The target is a site-specific integrase from Verrucomicrobiaceae, possibly a single domain of it.

Target sequence: MKMRSLYDGVGDRKYTSFAERLAFFEVASALTNPRHRLFCLVLLNTGCRISEALGLQRAHVDWGGGSLVFLTLKQRGDINYRPVPVPDALIESLLALPVAEDGYLFNFGRTTGWKIIKACMKSAGIGGIKATPKGLRHGYAIGCVSIGLVQSKIQELLGHKRAETTSIYTTHITEDIRMQFHKIWLIQP

Starting minibinder sequence: QAPEGYLTDEQSDRIFAAVEREGVFSEPEDDPDADEGEDSDRDVDALLNFLFSRREDFPELFDRQ

The predicted pose of the binder on its target:
Amino acid sequence: MKMRSLYDGVGDRKYTSFAERLAFFEVASALTNPRHRLFCLVLLNTGCRISEALGLQRAHVDWGGGSLVFLTLKQRGDINYRPVPVPDALIESLLALPVAEDGYLFNFGRTTGWKIIKACMKSAGIGGIKATPKGLRHGYAIGCVSIGLVQSKIQELLGHKRAETTSIYTTHITEDIRMQFHKIWLIQP
Amino acid sequence: QAPEGYLTDEQSDRIFAAVEREGVFSEPEDDPDADEGEDSDRDVDALLNFLFSRREDFPELFDRQ
Repeated sequence: MKMRSLYDGVGDRKYTSFAERLAFFEVASALTNPRHRLFCLVLLNTGCRISEALGLQRAHVDWGGGSLVFLTLKQRGDINYRPVPVPDALIESLLALPVAEDGYLFNFGRTTGWKIIKACMKSAGIGGIKATPKGLRHGYAIGCVSIGLVQSKIQELLGHKRAETTSIYTTHITEDIRMQFHKIWLIQP
Repeated sequence: QAPEGYLTDEQSDRIFAAVEREGVFSEPEDDPDADEGEDSDRDVDALLNFLFSRREDFPELFDRQ
């Protein structure tokens, strides 16, 4: 029985462990609503903010580069675009979504998105202070360290450092980097 | 197939204990807006700074194959 692990040191951790990320992945993958399912998988595989995921449009799914391109709107009109590598299966699933008339992949707001994540975390047995999108974001960062990414690249992927301008010129996510990400991506069998 | 980047729960708890001892994270929040603020970015940057400045203390993260 794993009841003790649910209430001991695991519950106080501020980032999700791999076992918790796997459990979250399994719960999210079983959701029947494809927008809810893919929303959860985007957050898990990119560590992005809820607002960044909700801002994704079909045009931001870079099939050729194998990445999602996030827009982070900073204060005073500062704009930051960043590509984040994702599994090909996630790209294909996102491209299969019927697009809303405004081009957005997801048709709900932040409060609903947050509730979807919280429900998945509850179903996955994830509790405590890490049971938030922040916990997923921190767990993603730990994963990036574990596969050998340097600090500045991780900060870039998380949107903390401004990428060099206009987007698509940085499609040089090298094959080496993509290979490293295969070490932590969760892909359905 | 389990990815090669897996940490065990024990490894994860050891890393967290070290991070918590450093006081890296701000107070927890159960609020949809908490994940969007500059404080959330500061927490992640502090986490990364701590880990990278002490990489020799975390071979389970930095010495993986």

All structures and binding outcomes below are computed predictions, and none has been measured.

The first design carries Ile15Ala, Phe25Tyr, Asp35Trp and Asp41Tyr, and its predicted binding is far weaker than that of the starting sequence, which remains the current lead. No reliable bound arrangement emerges, so only the old contacts offer clues. Binder Asp41 forms salt bridges with target Arg49 and Arg137, which a neutral tyrosine cannot replace. Binder Asp35 hydrogen-bonds to the backbone of target Lys134, where tryptophan may be too bulky. Any of the mutations could contribute.

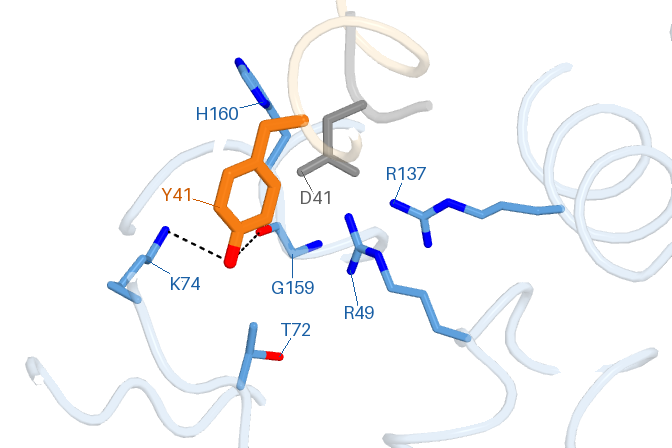
Asp41Tyr near target Arg49, Arg137 and His160, with the old side chain in gray, the new one in orange and target residues in blue. Throughout, dashed lines are the polar contacts of just the one model drawn; the description keeps to bonds found in a majority of the models.

In the modelled complex, the design with Leu7Ile and Glu36Asp binds about as favorably as the current lead, which is retained. The shorter acid at binder position 36 loses contact with target Arg49 but preserves the salt bridge to Arg110 and the hydrogen bonds to Ser51 and the Ile50 backbone. Binder Ile7, like the leucine, only grazes target Phe18 and Ile142. Both exchanges conserve the local chemistry, which may explain the tolerance.

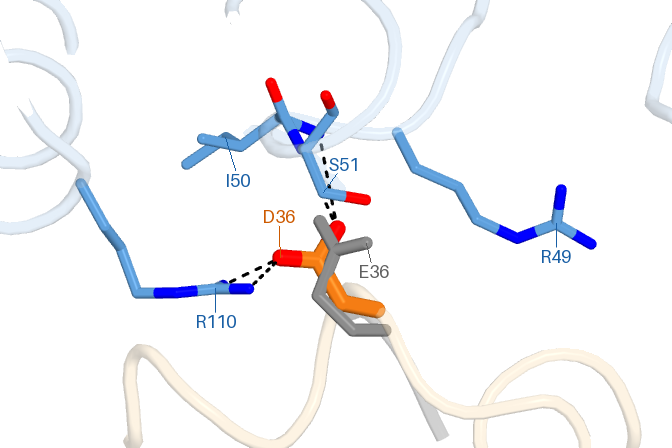
Glu36Asp beside target Arg49, Ile50, Ser51 and Arg110.

With Gly5Glu, Ser12Asp, Phe16Trp and Asp31Ser, the binder is predicted to hold the target more avidly, and this design becomes the current lead. In the binder's first helix, Trp16 covers the same stretch of target loop as phenylalanine, Asp12 to Tyr15, and extends to Val10. The binder's own new Asp12 meets target Ser17 and hydrogen-bonds to the Phe18 backbone. Binder Glu5 gives up glycine's backbone bond to target Lys183, while position 31 stays peripheral. The broader ring and added polar anchor are plausible contributors, though neither is tested alone.

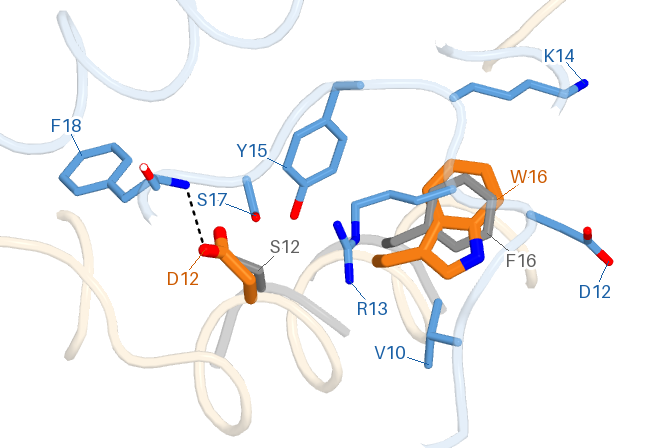
Phe16Trp and Ser12Asp along target Val10, Asp12 to Tyr15, Ser17 and Phe18.

For Ala17Lys with Phe25Leu, the computed outcome is positive for binding, and both mutations pass into the current lead. Binder position 17 makes no lasting target contact before or after. In the binder's long central loop, Leu25 lets go of target His138, stays against Lys14 and adds a backbone hydrogen bond to it. Further along, binder Ser31 and Pro32 pick up target Trp114 and Thr111, respectively. The smaller side chain may let this loop settle more closely.

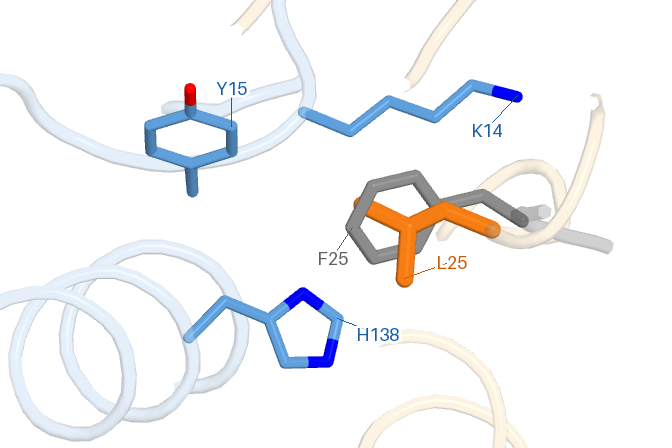
Phe25Leu near target Lys14, Tyr15 and His138.

The next design combines Leu7Phe, Glu27Val, Asp41Leu and Arg64Pro, and its predicted binding falls far below that of the current lead. Leu41, in the binder's second helix, still touches target Arg49 and His160 but cannot form salt bridges with Arg49 and Arg137. Binder Val27 likewise forfeits a salt bridge to target Lys14. Binder Phe7 trades target Phe18 for Ile142 and Ser146, and Pro64 largely leaves Ser146. Replacing acids with hydrocarbon beside positive charges is a likely cost.

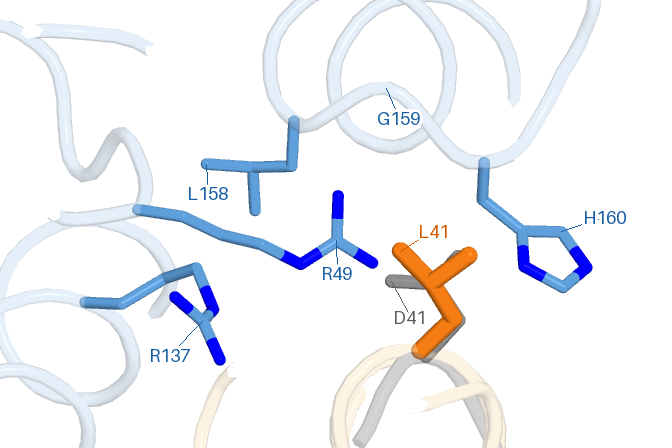
Asp41Leu among target Arg49, Arg137 and His160.

The design with Tyr6Gln, Asp9Ser, Asp33Ile and Asp41Glu is predicted to bind less favorably than the current lead and is set aside. Binder Glu41 keeps the charge and the salt bridge to target Arg49, but pairs with Lys74 in place of Arg137. Binder Gln6 retains target Phe18 while losing the tyrosine's contacts with Ile184 and Leu186, including a hydrogen bond. Binder positions 9 and 33 had little contact to lose. The missing ring and the longer acid are both reasonable suspects.

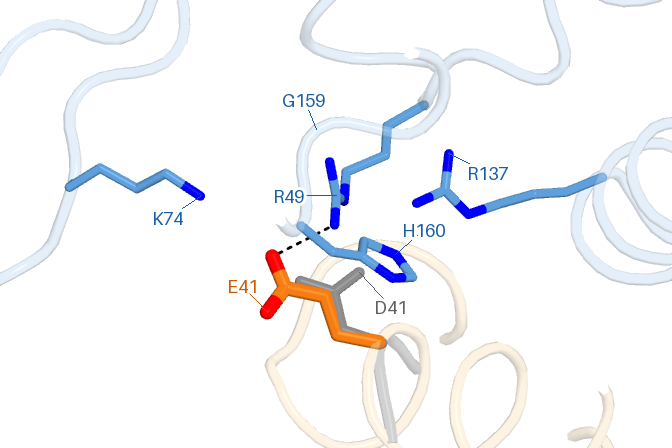
Asp41Glu with target Arg49, Lys74, Arg137 and His160.

With Asp12Tyr, Asp41Trp, Leu47Val and Phe62Ile, the binder is expected to bind much less avidly, so the current lead stands. The binder shifts on the target. Its Tyr12 reaches target Ile142 but drops the hydrogen bond to the Phe18 backbone, and its Trp41 touches His160 without either arginine salt bridge. The smaller binder residues Val47 and Ile62 only brush target Ile142 and Val145, respectively. Polar anchoring and hydrophobic contact thus erode together.

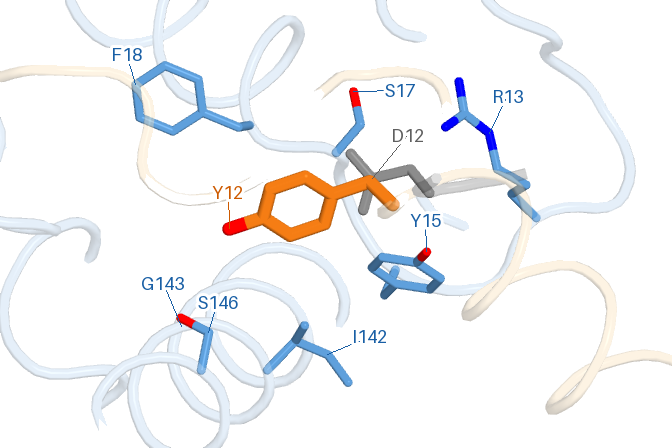
Asp12Tyr near target Ser17, Phe18 and Ile142.

The computed effect of Val44Leu alone is favorable for binding, and the design becomes the current lead. Valine at this position of the binder's second helix lies against target His160, whereas leucine reaches His138 and Leu158. Its extra length probably fills the space between helix and target more fully and brings hydrocarbon against a nonpolar partner. Contacts elsewhere also adjust, with binder Leu25 now meeting target Tyr15. Here the predicted gain belongs to a single mutation.

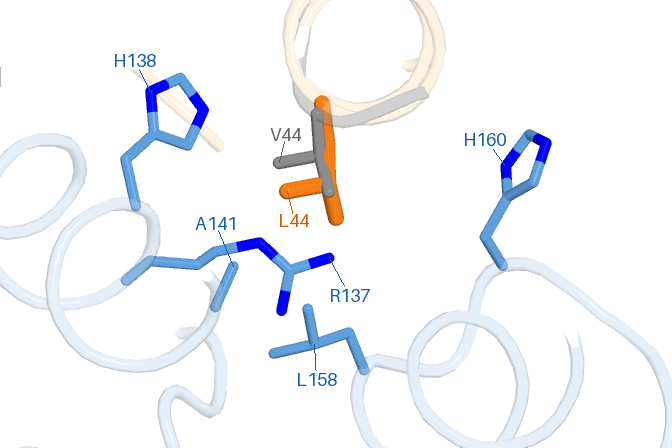
Val44Leu near target His138, Leu158 and His160.

For the design carrying Glu20Lys and Leu48Met, predicted binding is weaker than that of the current lead, and neither mutation is kept. Binder Lys20 gains a salt bridge to target Asp12, where the glutamate had only a faint contact with Gly11. Binder Met48 keeps target Gln151 and Ile154 and adds Ala141 and Val145. These contacts look helpful and do not explain the decline.

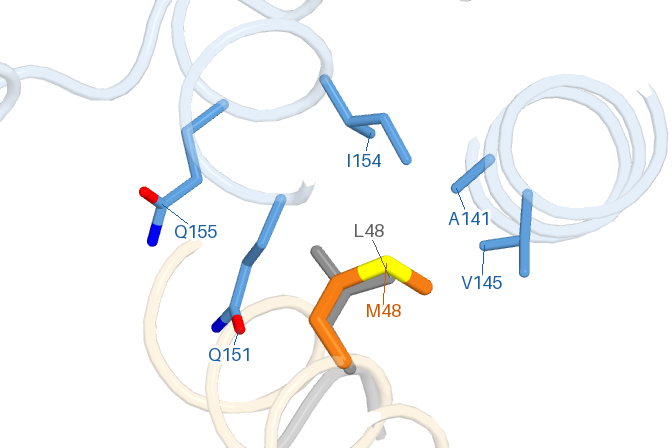
Leu48Met among target Ala141, Val145, Gln151 and Ile154.

The design with Leu25Ala and Leu61Arg is computed to bind far less favorably than the current lead and is dropped. Its position on the target cannot be modelled with confidence. In the lead, binder Leu25 rests on target Lys14 and Tyr15, a surface that alanine may be too short to cover. Binder Leu61, near the C terminus, lies against target Val145 and Ser146, where arginine would put a charge beside a nonpolar side chain. Either change could be responsible.

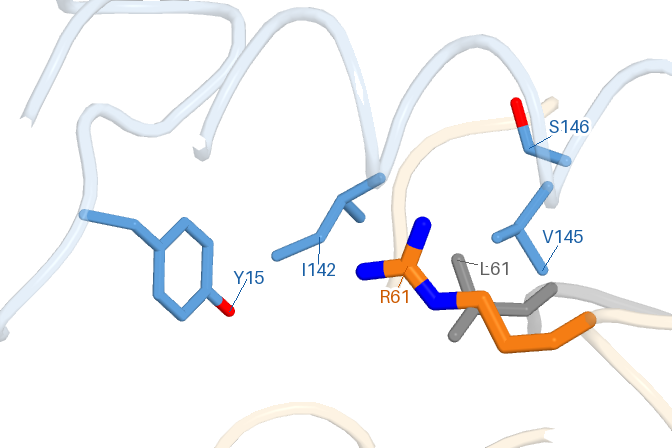
Leu61Arg near target Ile142, Val145 and Ser146.

With Asp13Ala and Glu38Tyr, the binder is predicted to bind much as before, and the current lead is unchanged. Binder Ala13 surrenders a salt bridge to target Arg13. Binder Tyr38, replacing a glutamate with no consistent partner, lies against target Lys74 and Gln75 and hydrogen-bonds to the backbone from Leu73 to Gln75. The loss and the gain may cancel, or both may matter little.

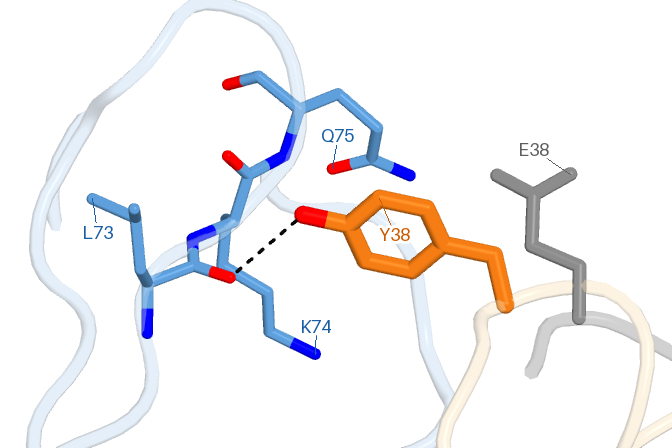
Glu38Tyr beside target Leu73, Lys74 and Gln75.

For Glu5Gly, Leu25Phe, Glu36Asp and Leu61Ile together, the computed outcome is negative for binding, and the current lead stays. Binder Gly5 recovers its backbone bond to target Lys183, and Ile61 keeps the leucine's partners. Binder Phe25 regains target His138 but loses the backbone bond to Lys14, while binder Ser31 and Pro32 lose their links to target Trp114 and Thr111, reversing the earlier gains. Binder Asp36 holds target Ser51 and Arg110 but releases Arg49 and the backbone of Ile50 and Ser51. Since aspartate was tolerated before, any cost from it would depend on context.

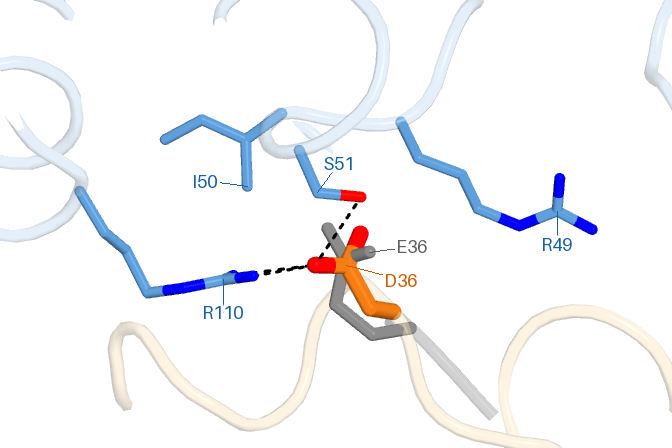
Glu36Asp with target Arg49, Ile50, Ser51 and Arg110.

The design with Leu25Met and Phe52Asp has much weaker predicted binding than the current lead and is discarded. Binder Met25 preserves the leucine's contacts and adds target His138. The sharper change is in the binder's second helix, where Phe52 spans target Val145, Val150, Gln151 and Ile154, but aspartate only skims Gln151. A short, charged side chain is poorly suited to this mostly hydrophobic patch, making it the likelier cause.

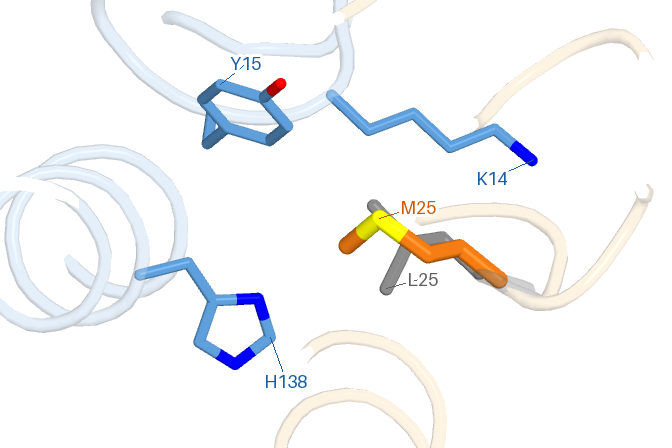
Leu25Met near target Lys14, Tyr15 and His138.

In the simulated complex, the design with Glu5Arg, Glu20Arg, Leu25Trp and Gln65Met is predicted to bind much less favorably, leaving the current lead in place. Binder Arg5 loses contact with target Lys183, possibly through charge repulsion. Binder Trp25 touches target His138 but gives up Tyr15 and the backbone bond to Lys14, suggesting that it fits the loop less well. Binder Arg20 hardly reaches target Asp12, and Met65 finds no regular partner, so neither offers much compensation.

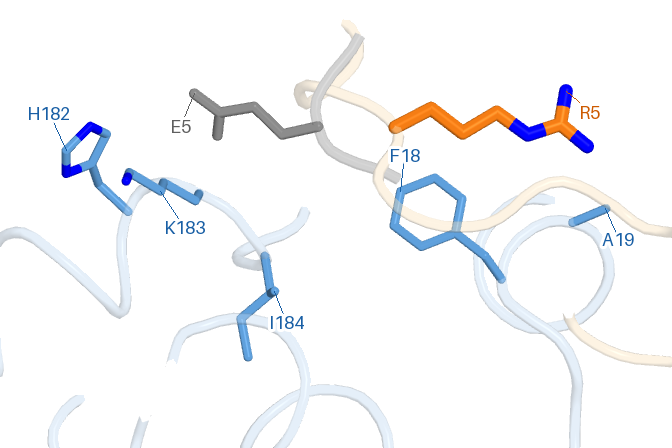
Glu5Arg near target Phe18, Lys183 and Ile184.

With Leu48Glu and Phe52Thr, the binder is expected to bind far less avidly than the current lead, and both mutations are rejected. No dependable binding geometry is found. The original side chains, a turn apart on the binder's second helix, share target Gln151 and Ile154, with Phe52 also covering Val145 and Val150. An acid and a small polar residue probably dismantle this hydrophobic face.

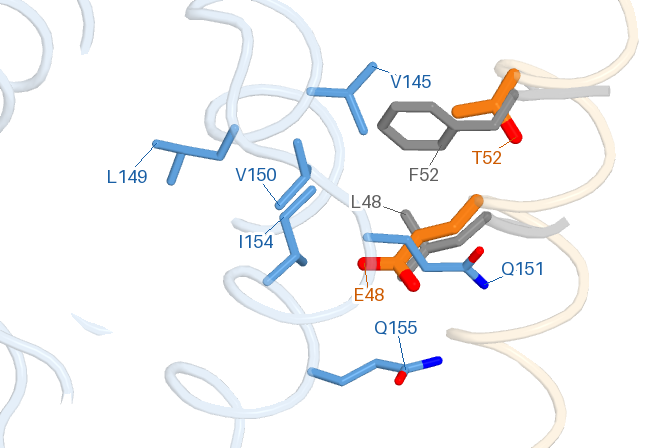
Leu48Glu and Phe52Thr facing target Val145, Val150, Gln151 and Ile154.

The computed result of Glu5Asp with Glu29Val is positive for binding, and this design becomes the current lead. Binder Asp5 touches target Lys183 as the glutamate did, and Val29 remains only marginally in contact with target Thr132. Binder Trp16 gains a hydrogen bond to the backbone of target Gly9, but the contacts at the mutated positions do not account for the improvement.

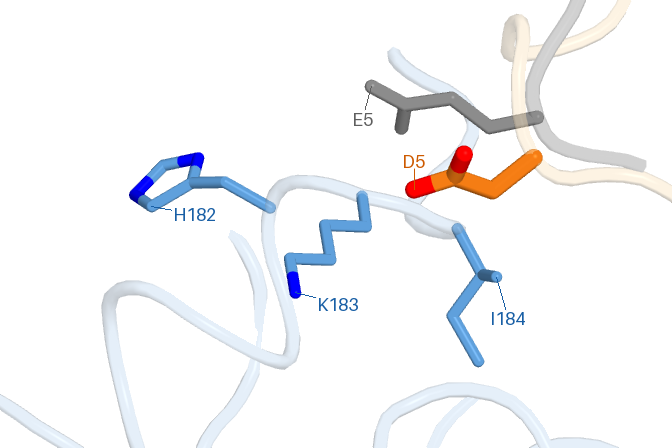
Glu5Asp beside target His182, Lys183 and Ile184.

This design is the best overall, with a confidently modelled interface and much stronger predicted binding than the start. It carries Gly5Asp, Ser12Asp, Phe16Trp, Ala17Lys, Phe25Leu, Glu29Val, Asp31Ser and Val44Leu.

Final sequence: QAPEDYLTDEQDDRIWKAVEREGVLSEPVDSPDADEGEDSDRDLDALLNFLFSRREDFPELFDRQ

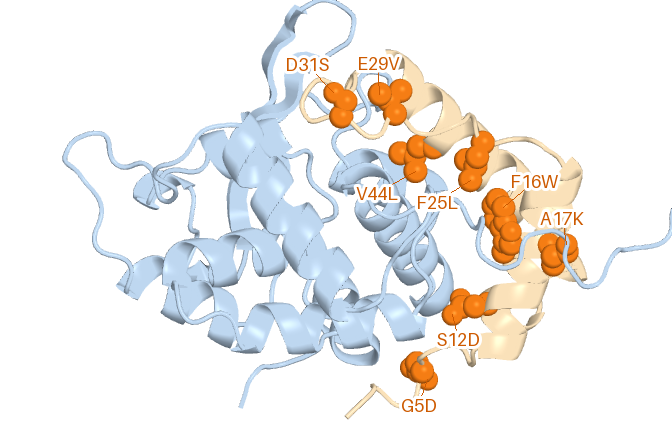
The whole final complex, with the target in pale blue, the binder in pale orange and side chains that differ from the start as orange spheres.

The predictions favor a binder that meets the target's basic residues with acids and its nonpolar patches with well-fitted hydrophobic side chains. Binder Asp41 pairs with target Arg49 and Arg137, and every design that replaces it fares worse, least severely the one with glutamate. An acid at binder position 36 engages target Ser51 and Arg110, while Glu27 pairs with Lys14. Binder Leu44, Leu47, Leu48 and Phe52, backed by Leu61 and Phe62, cover the surface around target Ile142, Val145, Val150, Ile154 and Leu158. Toward the N terminus, the favored binder has Tyr6 against target Phe18, Ile184 and Leu186, Asp12 at the Phe18 backbone, and Trp16 and Leu25 along the loop containing Lys14 and Tyr15.

The predictions argue against removing the charge at binder position 41, putting charged or small polar residues at 48, 52 or 61, and making position 25 much larger or smaller than leucine. Only Val44Leu is tested in isolation, so the other preferences are inferred from combined mutations, and added contacts alone do not guarantee better predicted binding.